The starting design was an 80-residue minibinder that laid three helices against a helical surface of its target, a bacterial DUF4398 domain-containing protein. All structures here are models, and whether an edit helped or hurt binding was computed, never checked by experiment.

Target sequence: MYRYISGIVVLSMLWSGTALGAGVSRETAERIRQLGDIAATMAKGKSAEYAKDLLDVAQATITAAQAAITAGNEKEALQKAELADLQLKVADAKGAEKDLSEQVAVRRSELKKLEAQLERYRQGEEN

Starting binder: MSKEELIKLLKEFVELYKEVVDLMKRIKKADDEEEEKKLEEELEEKNKKLIEVMDKLFDNGVTTDQLARALIIYEALENQ

The predicted pose of the binder on its target:
Amino acid sequence: MYRYISGIVVLSMLWSGTALGAGVSRETAERIRQLGDIAATMAKGKSAEYAKDLLDVAQATITAAQAAITAGNEKEALQKAELADLQLKVADAKGAEKDLSEQVAVRRSELKKLEAQLERYRQGEEN
Amino acid sequence: MSKEELIKLLKEFVELYKEVVDLMKRIKKADDEEEEKKLEEELEEKNKKLIEVMDKLFDNGVTTDQLARALIIYEALENQ
Repeated sequence: MYRYISGIVVLSMLWSGTALGAGVSRETAERIRQLGDIAATMAKGKSAEYAKDLLDVAQATITAAQAAITAGNEKEALQKAELADLQLKVADAKGAEKDLSEQVAVRRSELKKLEAQLERYRQGEEN
Repeated sequence: MSKEELIKLLKEFVELYKEVVDLMKRIKKADDEEEEKKLEEELEEKNKKLIEVMDKLFDNGVTTDQLARALIIYEALENQ
């Protein structure tokens, strides 16, 4: 069971070349940080509106991946990162689908208004 | 892996993913700490199985993008 140890941990890092969360590569930690940034960006966009539950799922997985980094568990961190990547892609695709559906509905409504205007013009012209 | 085995694995993946999402929603709504802990244990078990299935799919050349697309397609078919 790993624990935080102040001062002594710093010296150990100098000899081993690792930070807190020893055993997790820099590349894995960076990937999980990037996934966190993507999730935060999506939380401010359409995905938060249309796919909030899926985004919440991805954020929980990212939190679990960060815990794996702290525990030094490279395999678990990588697995959680792949799962989070999947969850974010699904959330993004669902948000984009819903946004497009709404845009189509708006355009269809505008088309119906135009058709009604044209029909009124045609009827007025015939009177 | 055979085409039939791959299709079966993809279906298992979709079902496990849906169970994981459902469990996470139920955990968010849980009022009782004991129920929440039980659901979290179930979630961890399902996540482990889901990751194992994902790893088998990755070993057979399936990508994360393809898995995401499969989930969207299967959901669309269920809504028809």

At the center, the binder's Phe13, Tyr17, Met54 and Leu71 gathered around the target's Leu86. Its first helix extended to the target's Leu54 and Val57, its second ran past Gln79 and Glu82, and its third covered Val90 and Ala93. Salt bridges joined the binder's Lys28, Asp65 and Glu75 to the target's Asp56, Lys89 and Lys94, respectively. Each round edited the working design, meaning the best binder found up to then.

The first round changed alanine 68 to glycine, and the variant scored far below the starting design. Ala68, in the third helix, had only grazed the target's Leu86, Lys89 and Val90, yet with glycine the binder could not be placed reliably on the target. Glycine leaves a gap and makes a helix more flexible, either of which may have unsettled this region. Alanine stayed.

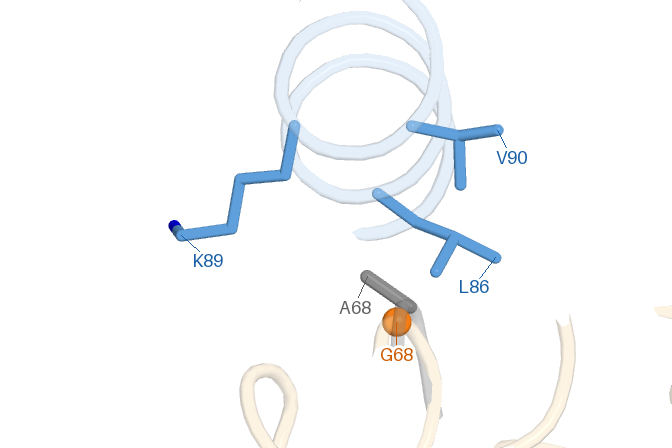
Alanine 68 to glycine, overlaid on the earlier design's pose, with the old side chain in gray, the new residue in orange and the target's Leu86, Lys89 and Val90 in blue. Throughout, dashed lines are the polar contacts of just the one model drawn; some don't hold up in repeat predictions, and the text doesn't count them.

Changing lysine 28 to arginine left the design scoring about level. Arginine preserved this first-helix position's salt bridge to the target's Asp56, added packing against it, and no longer sat close to the like-charged Lys52. Either positive side chain seemed able to serve the aspartate, and lysine was retained.

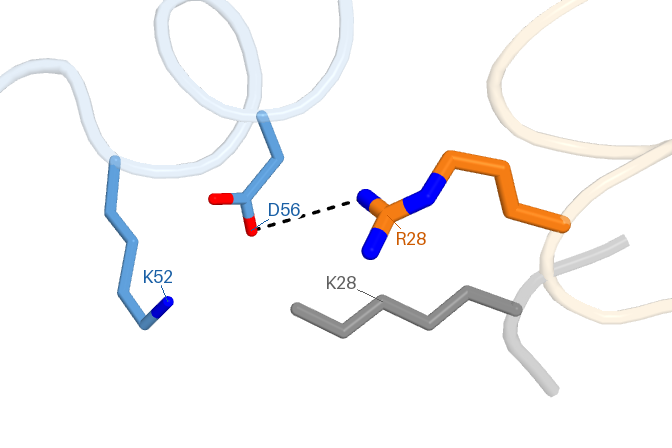
Lysine 28 to arginine, with the target's Lys52 and Asp56.

The next edit, methionine 24 to glutamine, was predicted to stabilize the complex. Both residues reached from the first helix to pack against the target's Val57. Nearby, the binder's Lys28 gained a salt bridge to the target's Asp53 and moved clear of Lys52, although Tyr17 and Lys25 lost some packing. Glutamine offers similar reach with a polar tip, which may suit a site close to charged residues. Gln24 entered the working design.

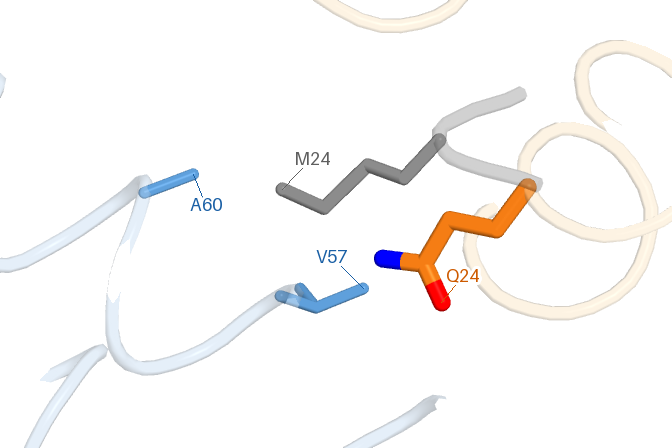
Methionine 24 to glutamine, with the target's Val57 and Ala60.

With methionine 54 changed to glutamate, the binder scored below the working design. From the second helix, methionine had lain against the target's Glu82, Leu83 and Leu86. Glutamate gave up both leucines and put a negative charge beside Glu82. Repulsion and lost hydrophobic packing probably both contributed, and the edit was dropped.

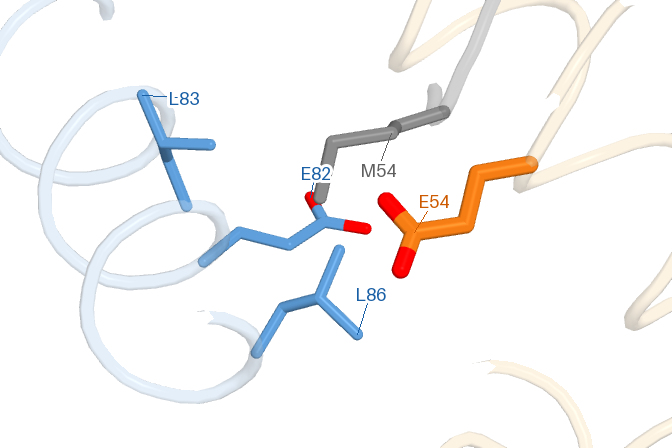
Methionine 54 to glutamate, with the target's Glu82, Leu83 and Leu86.

Phenylalanine 13 to leucine was predicted to destabilize the complex. The ring had extended from the first helix to the target's Leu86, whereas leucine made no lasting contact with the target. Its shorter, branched shape may have filled the space less well, so phenylalanine remained.

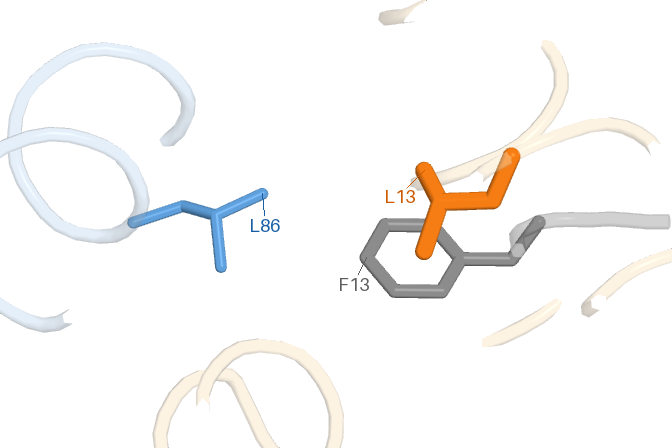
Phenylalanine 13 to leucine, with the target's Leu86.

A round that changed aspartate 65 to glutamine scored below the working design. Glutamine still rested against the target's Lys89 from the third helix, but being neutral, it could not keep the salt bridge. The charge pairing therefore appeared to matter beyond simple contact, and aspartate was kept.

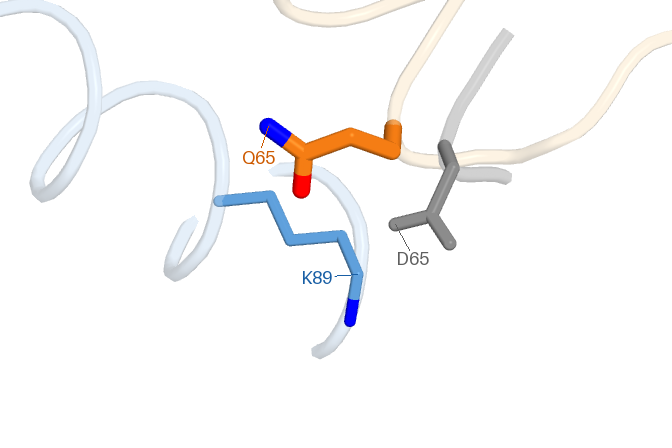
Aspartate 65 to glutamine, with the target's Lys89.

Phenylalanine 13 to glutamate scored far below the working design and was discarded. Glutamate only brushed the target's Leu86, where the ring had packed against it. A charged group is costly to shield from water among hydrophobic side chains, which may explain why it fared worse than leucine.

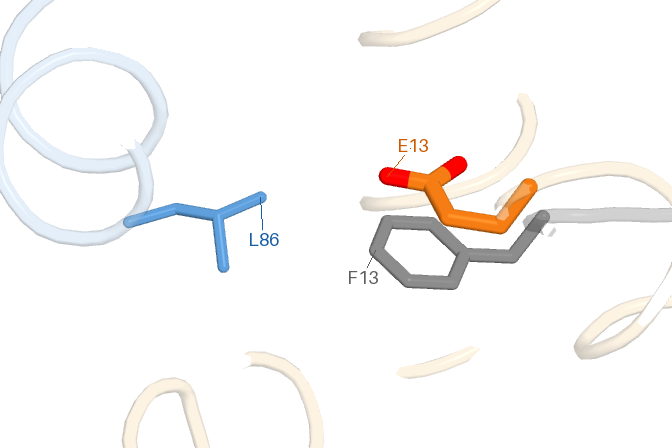
Phenylalanine 13 to glutamate, with the target's Leu86.

Changing glutamine 24 to leucine was predicted to destabilize the complex greatly. Leucine packed against the target's Val57 just as glutamine had, so the contacts did not explain the drop. Of the residues tried here, the longer glutamine and methionine may simply have fitted better than one that forks nearer the backbone. Gln24 stayed.

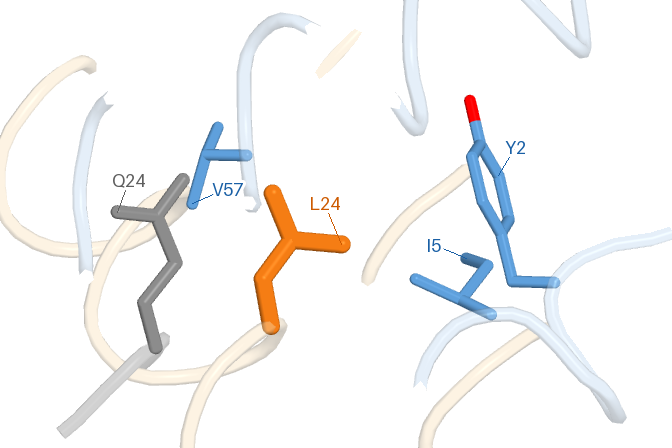
Glutamine 24 to leucine, with the target's Tyr2, Ile5 and Val57.

When isoleucine 72 was changed to alanine, the variant scored far below the working design. Alanine still met the target's Ala93 from the third helix and also reached Lys94. Elsewhere, the binder's Phe58 lost its packing on the target's Glu82, while its Glu44 and Asp55 came near the like-charged Glu76 and Glu82. Removing hydrophobic bulk may have let the binder settle less favorably, and the edit was set aside.

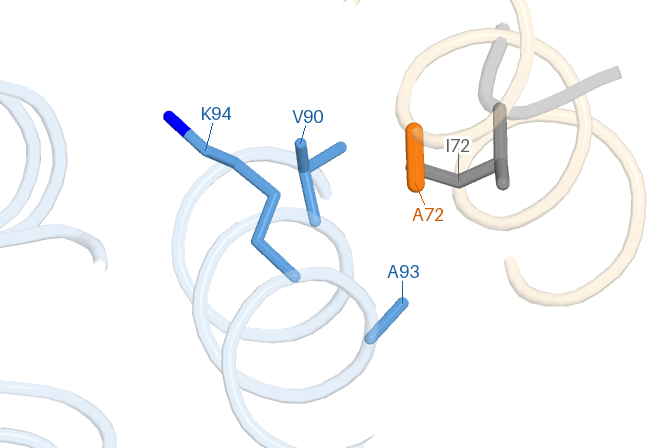
Isoleucine 72 to alanine, with the target's Val90, Ala93 and Lys94.

Aspartate 55 to leucine made no appreciable difference to the predicted stability. Aspartate, in the second helix, had hydrogen-bonded to the target's Gln79, which leucine hardly reached. That bond apparently contributed little overall, as can happen when water is a competing partner. The working design kept aspartate.

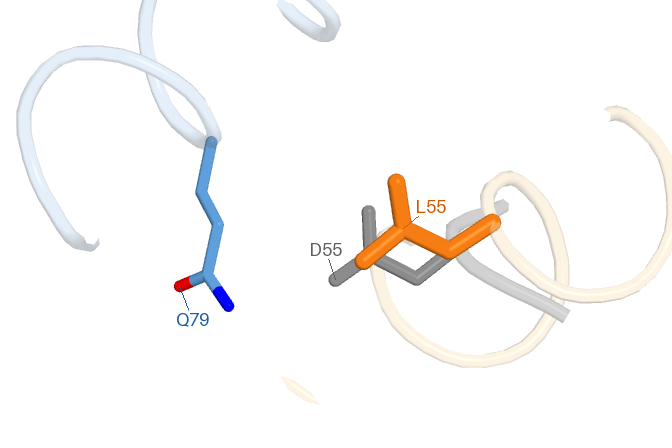
Aspartate 55 to leucine, with the target's Gln79.

The round changing isoleucine 51 to histidine scored above the working design. Isoleucine had packed from the second helix against the target's Gln79 and Leu83, and histidine kept only Gln79. However, the binder's Tyr17 now lay against the target's Leu83 and Gln87, and its Gln24 formed a hydrogen bond to Thr61. The polar ring may have suited Gln79 while letting its neighbors seat better, outweighing the loss of the salt bridge from Lys28 to the target's Asp53. His51 was carried forward.

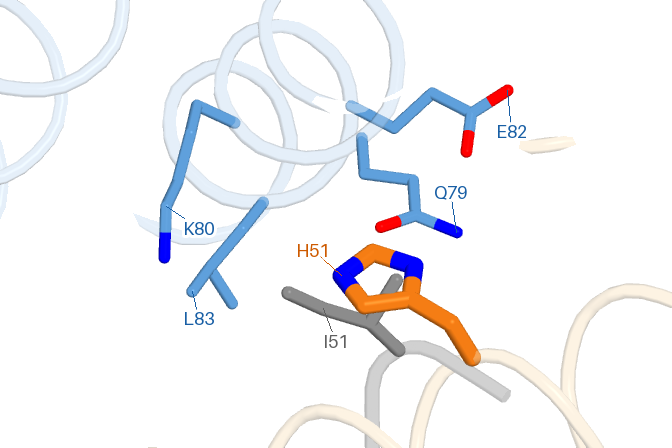
Isoleucine 51 to histidine, with the target's Gln79, Lys80, Glu82 and Leu83.

Phenylalanine 58 to leucine was predicted to destabilize the complex and was not kept. The second-helix ring had rested on the target's Glu82, which leucine scarcely contacted, and the binder's Asp55 drew close to that same negative charge. A broad ring can cover the carbon portion of a glutamate, and leucine was probably too small to do so.

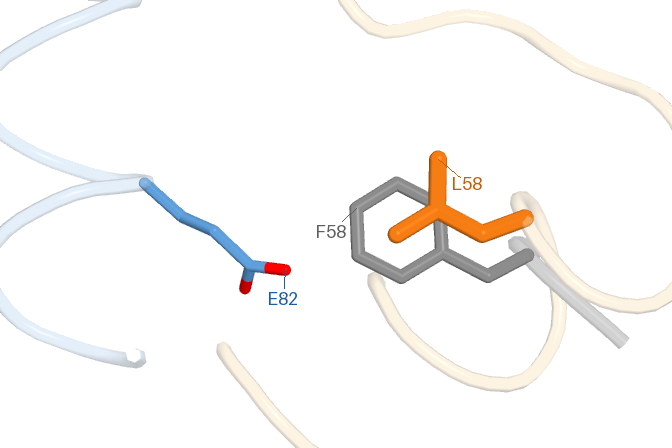
Phenylalanine 58 to leucine, with the target's Glu82.

Alanine 68 to histidine put the variant far below the working design. Alanine by then packed against the target's Lys89, and histidine added contact with Val90, but the larger polar ring may have crowded a tight space. Taken with the glycine result, this suggested a narrow tolerance for size, and Ala68 remained.

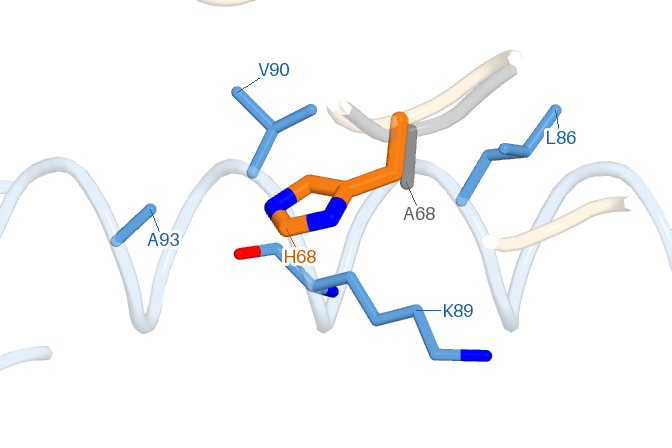
Alanine 68 to histidine, with the target's Leu86, Lys89, Val90 and Ala93.

For histidine 51 to leucine, the prediction was a large destabilization. Leucine still packed on the target's Gln79, and the binder even gained packing elsewhere, so the contacts offered no clear cause. Histidine had now outscored both isoleucine and leucine, hinting that its polarity or flat shape mattered. It was retained.

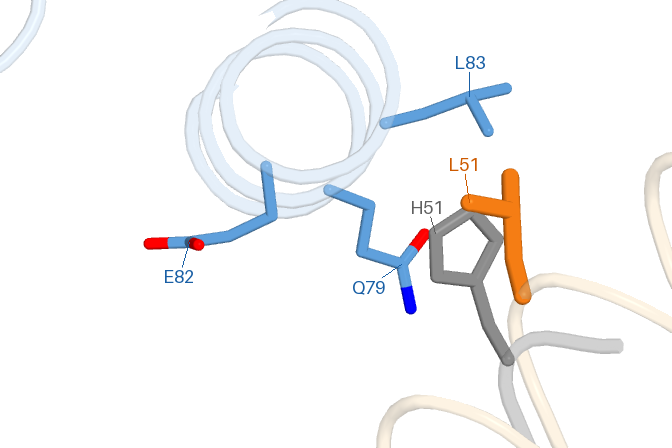
Histidine 51 to leucine, with the target's Gln79, Glu82 and Leu83.

Changing phenylalanine 13 to methionine gave a variant that scored roughly even with the working design. Methionine had no persistent contact with the target's Leu86, and the binder's Met54 also lost it, but Tyr17 moved onto it. Because leucine had likewise lost this contact and fared worse, albeit in an earlier design, direct contact could not be the whole explanation. Flexible methionine may have filled the binder's own interior better. Phe13 stayed.

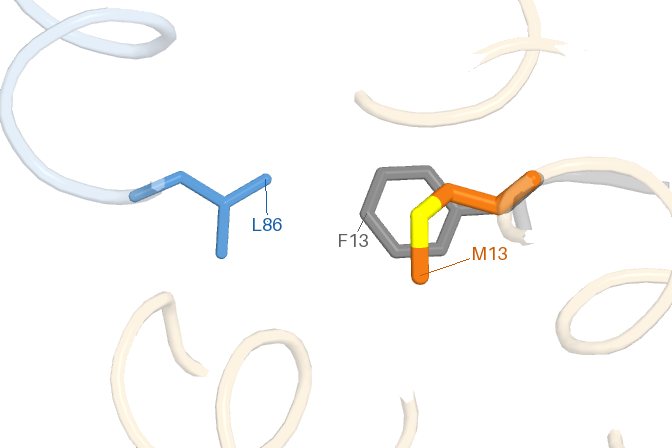
Phenylalanine 13 to methionine, with the target's Leu86.

The next round combined glutamate 42 to glutamine, leucine 67 to methionine, leucine 71 to valine and isoleucine 72 to methionine, and together they were predicted to stabilize the complex. Position 42, in the second helix, stayed clear of the target, and position 67 only skimmed its Leu86 before and after. Further along the third helix, Val71 kept the target's Val90 but released Leu86, while Met72 kept Ala93 and exchanged Val90 for Lys94. The binder's Tyr17 gained Leu86 as Met54 and Thr64 lost it. This repacking may have improved the fit, but no single edit could be credited. All four were adopted.

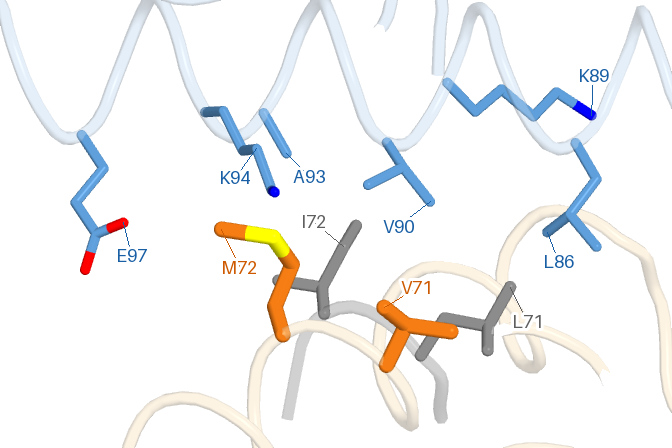
Leucine 71 to valine and isoleucine 72 to methionine, with the target's Leu86, Lys89, Val90, Ala93, Lys94 and Glu97.

That variant was the best overall, scoring far above the starting design with a confidently modelled interface. It carried Gln24, Gln42, His51, Met67, Val71 and Met72.

Final binder: MSKEELIKLLKEFVELYKEVVDLQKRIKKADDEEEEKKLEEQLEEKNKKLHEVMDKLFDNGVTTDQMARAVMIYEALENQ

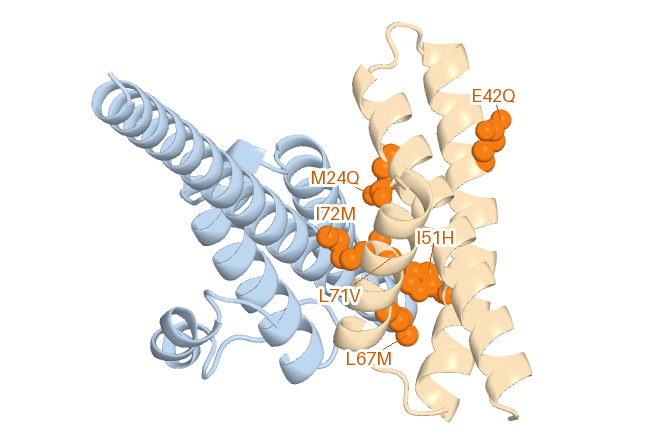
The final complex, with the target in pale blue, the binder in pale orange and the side chains that differ from the start as orange spheres.

The predictions favored hydrophobic cover for the target's Leu83, Leu86, Val90 and Ala93, supplied in the end by the binder's Phe13, Tyr17, Val71 and Met72. Position 13 tolerated methionine, while position 72 appeared to need more bulk than alanine. Beside the target's Glu82, they preferred methionine at 54 and an aromatic ring at 58, and against Lys89 they preferred alanine at 68.

Around that center, they favored polar side chains: glutamine at 24, which finally packed on the target's Val57 and hydrogen-bonded to Thr61 and Gln87, and histidine at 51 against Gln79. A negative charge at 65 suited the target's Lys89, and either lysine or arginine at 28 suited Asp56. The salt bridge from the binder's Glu75 to the target's Lys94 persisted but was never tested, while the hydrogen bond from position 55 seemed dispensable. The choices predicted to weaken binding were glutamate at 13 or 54, leucine at 13, 24, 51 or 58, glutamine at 65, glycine or histidine at 68, and alanine at 72.